Researcher: An arginine stands out among the valines and isoleucines on the strands of this target, an SH3 domain-containing protein from Streptomyces.

Its sequence is: MHLTRRLFTTAAAFVLATALSTAPPAAAAPTASAPCTSMWKAAHKVAVRKPAGNEGPVATTASPLVRYLRRGEKVRSCVVAIGRGGRSAYQECGGGSQWRIVLGGQVPARCLKRARP

The starting nanobody is: QVQLQESGGGLVQAGGSLRLSCTTSGRTSSIKAVSWFRQAPGEEREFVGAIDLSGGIIYYADSVKGRFTISRDNAKNTFYLQMNSLKTEDTAVYYCAARTGDGNLFSANELYYWGQGTQVTVSS

Predicted starting complex, target first:
């Protein structure tokens, strides 16, 4: 039986004091990120590598293999890491030291071509 | 714990240059990376570039690679975004953000410390 209605008639004395509350700034809602829509295609089989746990954040040709991209495989990527040369340098695909960030790891940037989404 | 403030925005003609500054204060020793994002009206925040402080590695979005340069001045706790060869498409509010924990520095929703932004307007 949900018939209990209680009327509270004391409304007059309390409503004037609420306007001075300075709420702390709300914690920011999570900021939305623009999605990555750029696609890249492997012209041949290419290793995806991830820096070892105590290495710097850029892969080298000696970094652990995660997987291979097959010839013609497309991957999403919008970011490159700028290697410092030395161990980050690679000779594959005409050589370079820039590594493209893909799901699961990094690939020599010159081994990928821009592809349609 | 960490505060960031951008400066150096303004109006510039296409083909021109600007240098943005991001000054950090507070617990600056806890900062592991600094990222730059931008937001055009009606759009989500887009990653521009970042510097990872553990190895000094710099990352760029494809949209700005070769035109923008990130650098750091340790004496001032200041990070710079040098923007060259500006295009009208670069018009946006530019933000710097700091990463203090483990998080993806390319995704705005994984960063907790933000500056207030500085407007960059590139006219044709």
């Amino acid at each position: 039986m949900h018939l209990t209605r209680r009327l509270f008639t004391t409304a007059a004395a309390f409503v004037l004091a609420t306007a001075l509350s300075t709420a702390p700034p709300a914690a920011a809602a999570p900021t939305a990120s623009a999605p990555c829509t750029s696609m890249w295609k492997a012209a041949h089989k290419v290793a995806v590598r991830k820096p070892a746990g105590n290495e710097g954040p850029v892969a080298t040709t000696a970094s652990p293999l995660v997987r291979y991209l097959r010839r013609g495989e497309k991957v999403r990527s919008c970011v490159v890491a700028i290697g410092r040369g030395g161990r980050s340098a690679y000779q594959e695909c005409g050589g370079g030291s820039q590594w493209r960030i893909v799901l699961g790891g990094q690939v020599p940037a010159r081994c990928l071509k821009r592809a349609r989404p | 714990q960490v505060q960031l403030q951008e400066s150096g925005g303004g109006l510039v003609q296409a083909g021109g240059s600007l240098r943005l500054s991001c000054t950090t204060s507070g617990r600056t020793s806890s900062i592991k990376a600094v990222s730059w994002f931008r937001q055009a009206p009606g759009e989500e925040r887009e990653f521009v570039g970042a510097i990872d402080l553990s190895g000094g590695i710099i990352y760029y979005a494809d949209s700005v690679k070769g035109r923008f340069t990130i650098s750091r001045d340790n004496a001032k706790n200041t990070f710079y975004l040098q923007m060259n060869s500006l295009k009208t498409e670069d018009t946006a509010v530019y933000y710097c953000a700091a990463r203090t924990g483990d998080g993806n520095l390319f995704s705005a929703n994984e960063l907790y410390y933000w500056g207030q932004g500085t407007q960059v307007t590139v006219s044709s």

How do they meet?

Modeller: Every structure and effect here comes from a computed prediction of the interface, not from measurement. Numbering is sequential along each chain, with no antibody scheme. The binder's Ile58, Tyr60 and Asp62 form backbone hydrogen bonds with target Ile82, Val80 and Cys78, and Asp62 makes a salt bridge to that arginine, Arg100. The binder's framework and CDR3 also hold the target loop from Thr31 to Ala34.

Researcher: The first round makes Ile58Val/Tyr59Arg in the binder's CDR2. What happens?

Modeller: Ile58 pairs with the backbone of target Ile82, while Tyr59 lies against target Val79 and Ala81. Predicted affinity decreases sharply, and the variant cannot be placed reliably. Putting a charge on a nonpolar patch is a plausible cause, but the shorter side chain at 58 could also contribute.

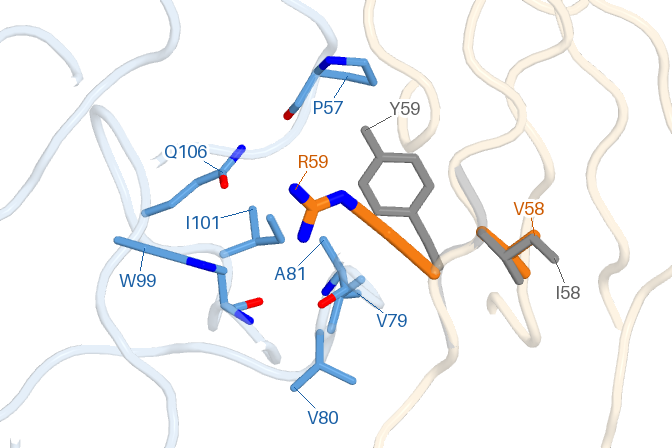
Ile58Val/Tyr59Arg is overlaid on the earlier pose near target Val79, Val80 and Ala81, with old side chains gray, new ones orange and target residues blue. These views use one predicted model apiece and draw its polar contacts as dashes; the discussion ignores those that don't recur across predictions.

Researcher: Back on the starting design, what about Gly55Asp/Asn104Val?

Modeller: Gly55 in CDR2 grazes target Arg84, and Asn104 in CDR3 has no consistent partner. The modelled interface deteriorates badly, so both mutations are dropped. With no dependable pose, contacts cannot explain the loss or assign it to either one.

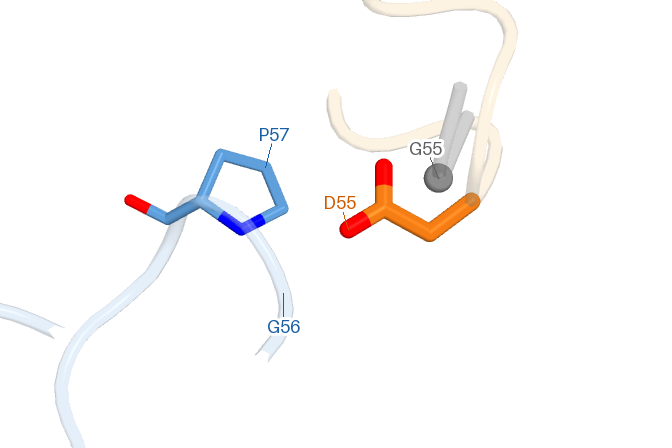
Gly55Asp is shown beside target Gly56 and Pro57.

Researcher: How does Asp52Phe fare alone?

Modeller: Asp52, in CDR2, makes no lasting contact with the target. The modelled interaction gets stronger, making this the best design so far. Phe52 has no stable partner either, but binder Gly55 gains a backbone hydrogen bond to target Arg84, and binder Lys65 is no longer near the like charge of target Arg100. A ring may suit the neighbourhood of target Pro57 better than a carboxylate, which is costly to shield from water.

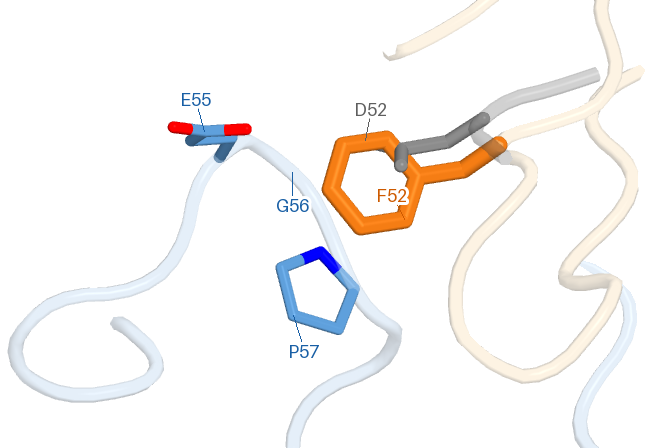
Asp52Phe appears with target Glu55, Gly56 and Pro57.

Researcher: With Phe52 carried forward, what does Arg99Thr/Asp102Leu do?

Modeller: Neither CDR3 residue has a regular contact with the target, and replacing them makes predicted affinity decrease. The new side chains find no partners, while binder Gly56 loses its backbone hydrogen bond to target Arg84. The effect may be indirect, through loop shape.

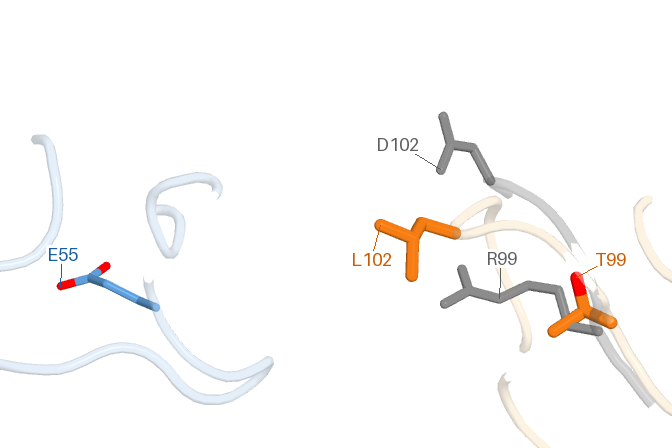
Arg99Thr/Asp102Leu is drawn with target Glu55.

Researcher: And Gly56Gln/Arg99His?

Modeller: Binder Gly56 supplies that backbone bond to target Arg84, whereas Arg99 has no settled contact. The modelled interaction gets weaker. Gln56 rests against Arg84, but the backbone bonds from binder positions 55 and 56 both disappear. Glycine may permit a turn that glutamine disfavours, although His99 could share the blame.

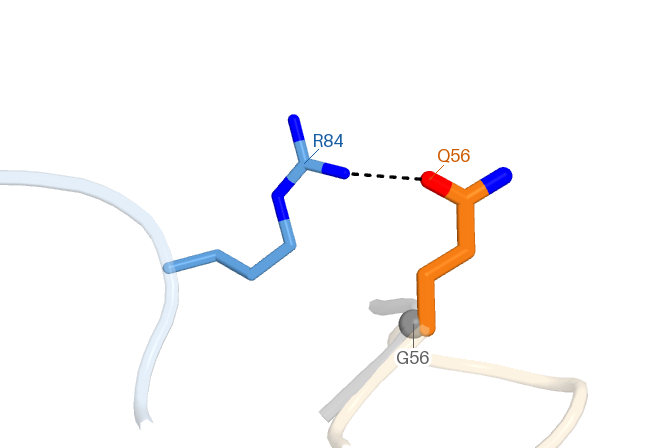
Gly56Gln is shown next to target Arg84.

Researcher: What comes of reversing a charge with Asp102Arg?

Modeller: Asp102 has no persistent target contact, and predicted affinity stays about the same. Arg102 gains no such contact either, which probably explains the indifference. The design with only Asp52Phe remains the best so far.

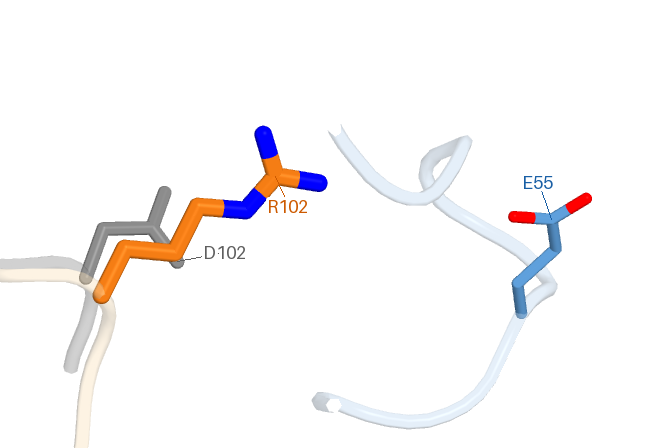
Asp102Arg is pictured with target Glu55.

Researcher: What is the result of Phe52Asp/Ile58Thr?

Modeller: Phe52 lacks a steady partner, and Ile58 bonds to the backbone of target Ile82. The modelled interface deteriorates greatly. Thr58 keeps that bond, Asp52 lies against target Pro57, and binder Lys65 is again close to target Arg100. Undoing the earlier gain probably explains part of the loss, and a polar side chain near Ile82 may add to it.

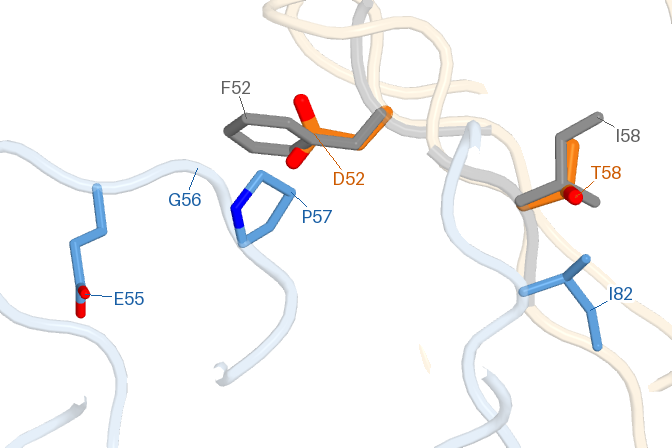
Phe52Asp/Ile58Thr is shown with target Glu55, Gly56, Pro57 and Ile82.

Researcher: How about Gly56Tyr/Ser107His?

Modeller: Binder Gly56 hydrogen-bonds to target Arg84, and Ser107 in CDR3 brushes target Ser33. Predicted affinity decreases. Tyr56 leans on Arg84, and His107 still only brushes Ser33. Some packing appears elsewhere, including binder Arg45 on target Pro30, but binder Ala108 stops packing against Ser33 and both backbone bonds to Arg84 go. As with glutamine, side-chain contact at 56 may be a poor exchange for those bonds, though neither round isolates it.

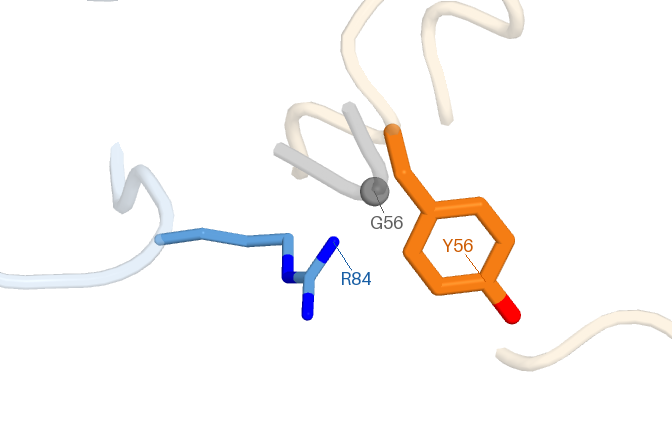
Gly56Tyr is drawn beside target Arg84.

Researcher: The next round combines CDR1 and CDR3 in Lys32Tyr/Asn109Leu. What follows?

Modeller: Lys32 has no regular partner, while Asn109 shares a backbone hydrogen bond with target Thr31. The modelled interaction is essentially unchanged, and neither mutation is kept. Tyr32 bonds to the backbone of target Asn54, Leu109 lies against target Thr31 and Ala32, and the framework gains contacts. However, the Thr31 bond is lost, as is that between binder Gly55 and target Arg84, so gains and losses may cancel.

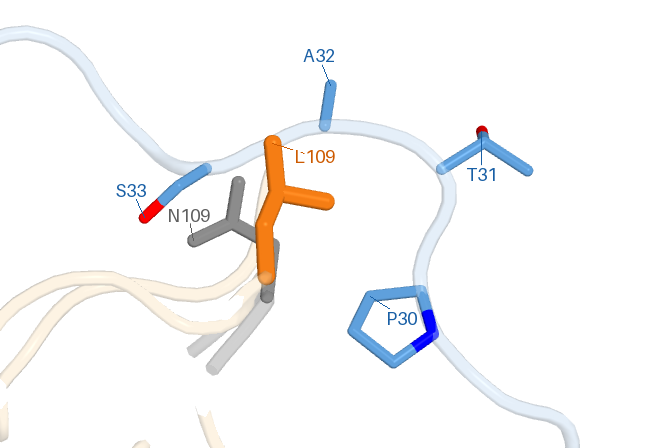
Asn109Leu appears along target Pro30 to Ser33.

Researcher: What about Phe52Asp/Arg99Ile?

Modeller: Neither old residue touches the target consistently. The modelled interaction gets much weaker. Asp52 again meets target Pro57, binder Lys65 again approaches target Arg100, and Ile99 finds no partner. The recurring pattern suggests aspartate is unfavourable at 52. Still, every variant replacing Arg99 also loses ground, always alongside another mutation, so that arginine may matter too.

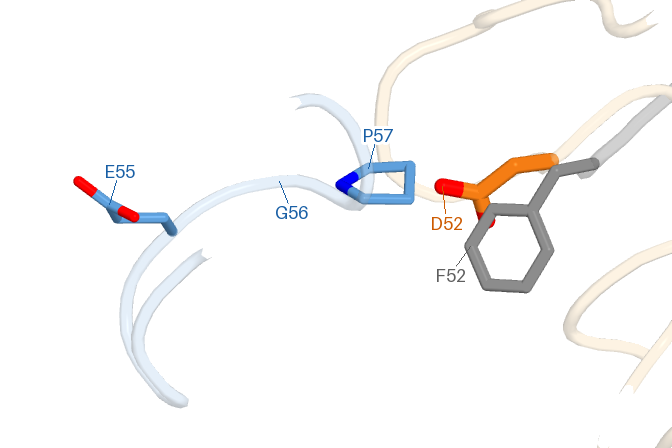
Phe52Asp is shown near target Glu55, Gly56 and Pro57.

Researcher: And Ile58Leu/Asp102Arg?

Modeller: Ile58 holds target Ile82 through the backbone, and Asp102 has no stable contact. The modelled interface improves, and both mutations join Phe52 in the best design so far. Leu58 retains the bond and adds packing against Ile82, while Arg102 remains unengaged. Since Asp102Arg alone is neutral, leucine probably deserves the credit. It branches farther from the backbone than isoleucine, which may help it fit against Ile82.

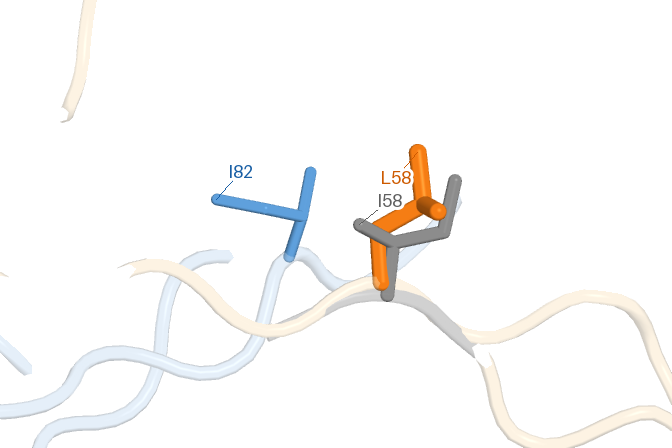
Ile58Leu is pictured beside target Ile82.

Researcher: From that design, what does Phe52Val/Gly55Glu do?

Modeller: Phe52 now rests on target Pro57, and Gly55 skims target Arg84. There is a large decrease in predicted affinity. Val52 hardly reaches Pro57, Glu55 makes only glancing contact with target Gly56, Pro57 and Arg84, and binder Tyr59 comes off Pro57. Valine may be too small, and an acid at 55 may be unwelcome, but the two effects cannot be separated.

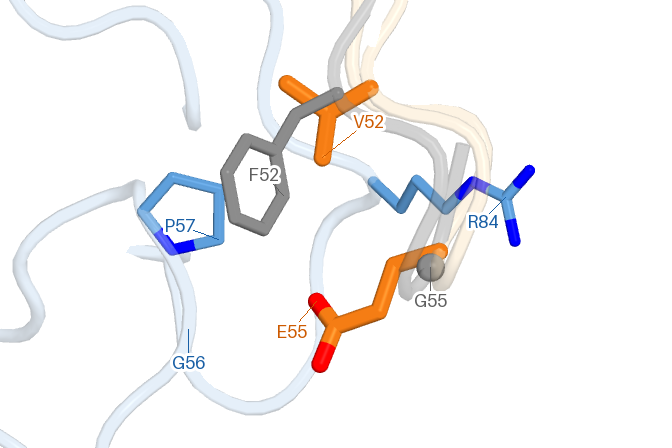
Phe52Val/Gly55Glu is drawn with target Gly56, Pro57 and Arg84.

Researcher: What happens with just Phe52Leu?

Modeller: This replaces the ring lying on target Pro57, and the modelled interaction gets weaker. Leu52 still contacts the proline, but binder Tyr59 no longer does. Being hydrophobic seems insufficient here, and the larger, flat ring may help organise its neighbours. Phe52 stays.

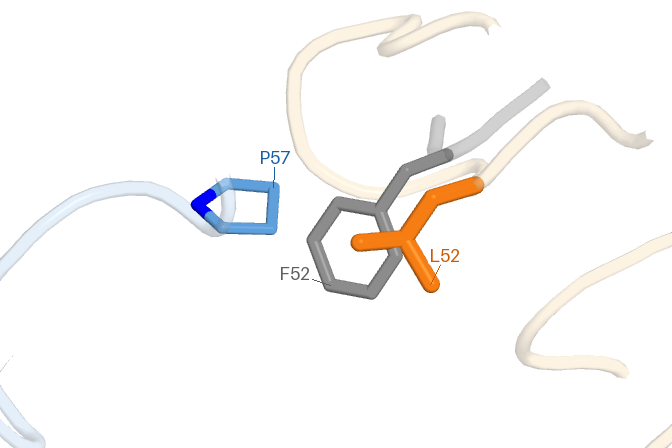
Phe52Leu is shown beside target Pro57.

Researcher: How does Asn109Gln compare?

Modeller: Asn109 pairs with the backbone of target Thr31. Predicted affinity holds roughly level, so asparagine is retained. Gln109 preserves the bond and adds another to target Ser33. Such a hydrogen bond may bring little if it merely replaces one with water.

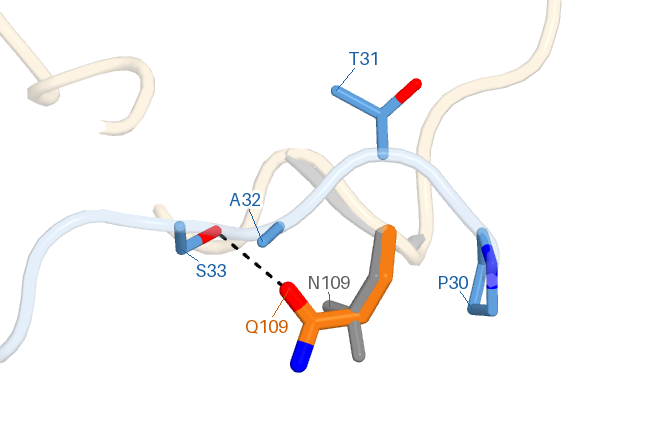
Asn109Gln appears with target Pro30 to Ser33.

Researcher: And Phe106Trp/Ser107Arg, in the same loop?

Modeller: Phe106 covers target Val79 and Ile101, while Ser107 lightly touches target Ser33. The modelled interface is about as good as before, and the pair is not adopted. Trp106 covers the same residues, and Arg107 is just as peripheral as serine. The nonpolar patch apparently accepts either ring.

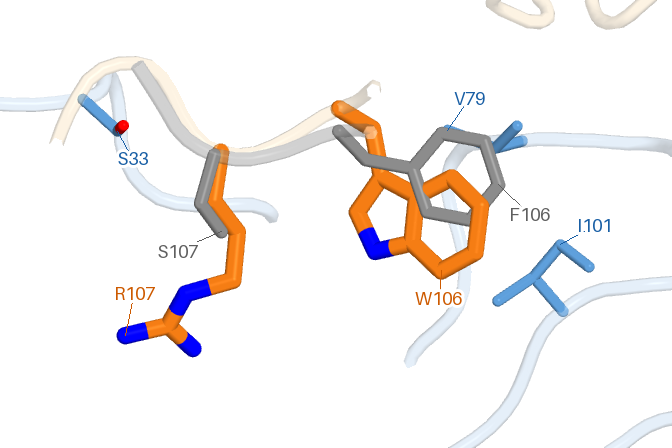
Phe106Trp/Ser107Arg is pictured with target Ser33, Val79 and Ile101.

Researcher: What does Ala108Trp/Asn109Arg bring?

Modeller: Ala108 nestles against target Thr31 and Ser33, with a backbone hydrogen bond to the latter, and Asn109 bonds to Thr31. Predicted affinity decreases steeply. Trp108 contacts target Ala29, Thr31 and Ala32 and bonds to the backbone of the last two, but the Ser33 contacts vanish and Arg109 has no stable partner. Bulk at 108 may displace the target loop, though the arginine could also be responsible.

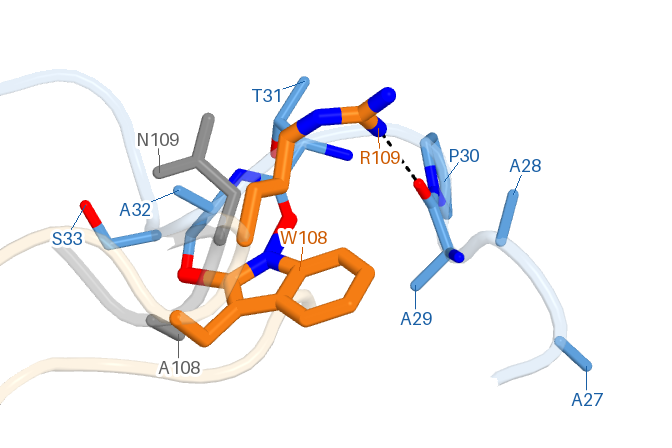
Ala108Trp/Asn109Arg is shown along target Ala27 to Ser33.

Researcher: What about Gly55Arg/Asn104Pro?

Modeller: Gly55 just reaches target Arg84, and Asn104 has no lasting contact. The modelled interaction gets stronger, and both mutations are kept. Arg55 has no fixed partner, and Pro104 only grazes target Glu55. Elsewhere, binder Arg45 gains contacts with target Pro30 and Ser33, and binder Tyr59 bonds to the backbone of target Gly56, while binder Phe52, Ile57 and Tyr59 stop packing against target Pro57. Proline may stiffen CDR3, or positive charge may suit the region around target Glu55, but neither mutation is tested alone.

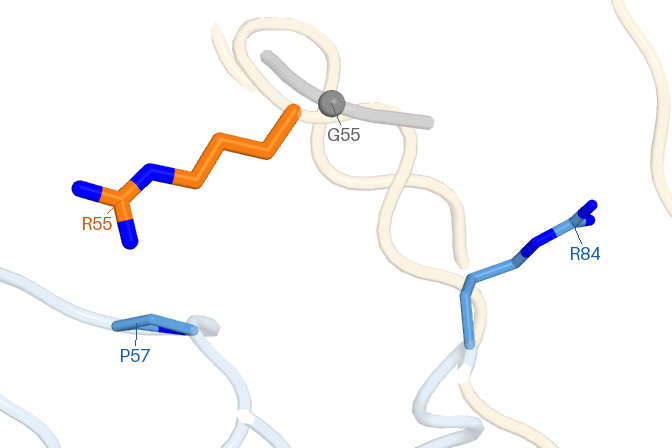
Gly55Arg is drawn with target Pro57 and Arg84.

Researcher: Which design is best overall?

Modeller: It is the one carrying Asp52Phe/Gly55Arg/Ile58Leu/Asp102Arg/Asn104Pro, with a confidently modelled interface and predicted affinity far above the start.

Its sequence is: QVQLQESGGGLVQAGGSLRLSCTTSGRTSSIKAVSWFRQAPGEEREFVGAIFLSRGILYYADSVKGRFTISRDNAKNTFYLQMNSLKTEDTAVYYCAARTGRGPLFSANELYYWGQGTQVTVSS

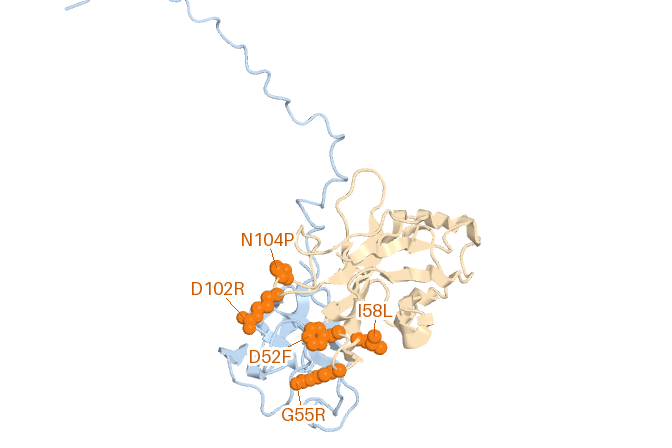
The final complex has the target in pale blue, the binder in pale orange and the side chains that differ from the start as orange spheres.

Researcher: So what does this target want from a binder?

Modeller: The predictions favor backbone pairing from binder positions 58, 60 and 62 to the target stretch from Cys78 to Ile82, surrounded by nonpolar packing. That means leucine at 58 against target Ile82, Tyr59 over target Ala81, and aromatic rings at 47 and 106 on target Val79. Binder Asp62 and Lys65 add polar links to target Arg100 and Gln98.

Beside the target loop from Asn54 to Val58, they favor phenylalanine at binder position 52 over leucine or aspartate. Binder Arg55 and Pro104 help as a pair, and Arg102 ends up bonded to target Asn54, though it is neutral when introduced alone. Binder Glu44, Arg45 and a small Ala108 hold the target's Pro30 to Ala34 loop.

On the less certain evidence of paired mutations, the changes to avoid in the binder are an acid at 55, larger residues in place of Gly56, valine or threonine at 58, arginine at 59, loss of Arg99 and bulk at 108. Extra contacts alone do not reliably increase predicted affinity, especially when they come at the cost of existing backbone hydrogen bonds.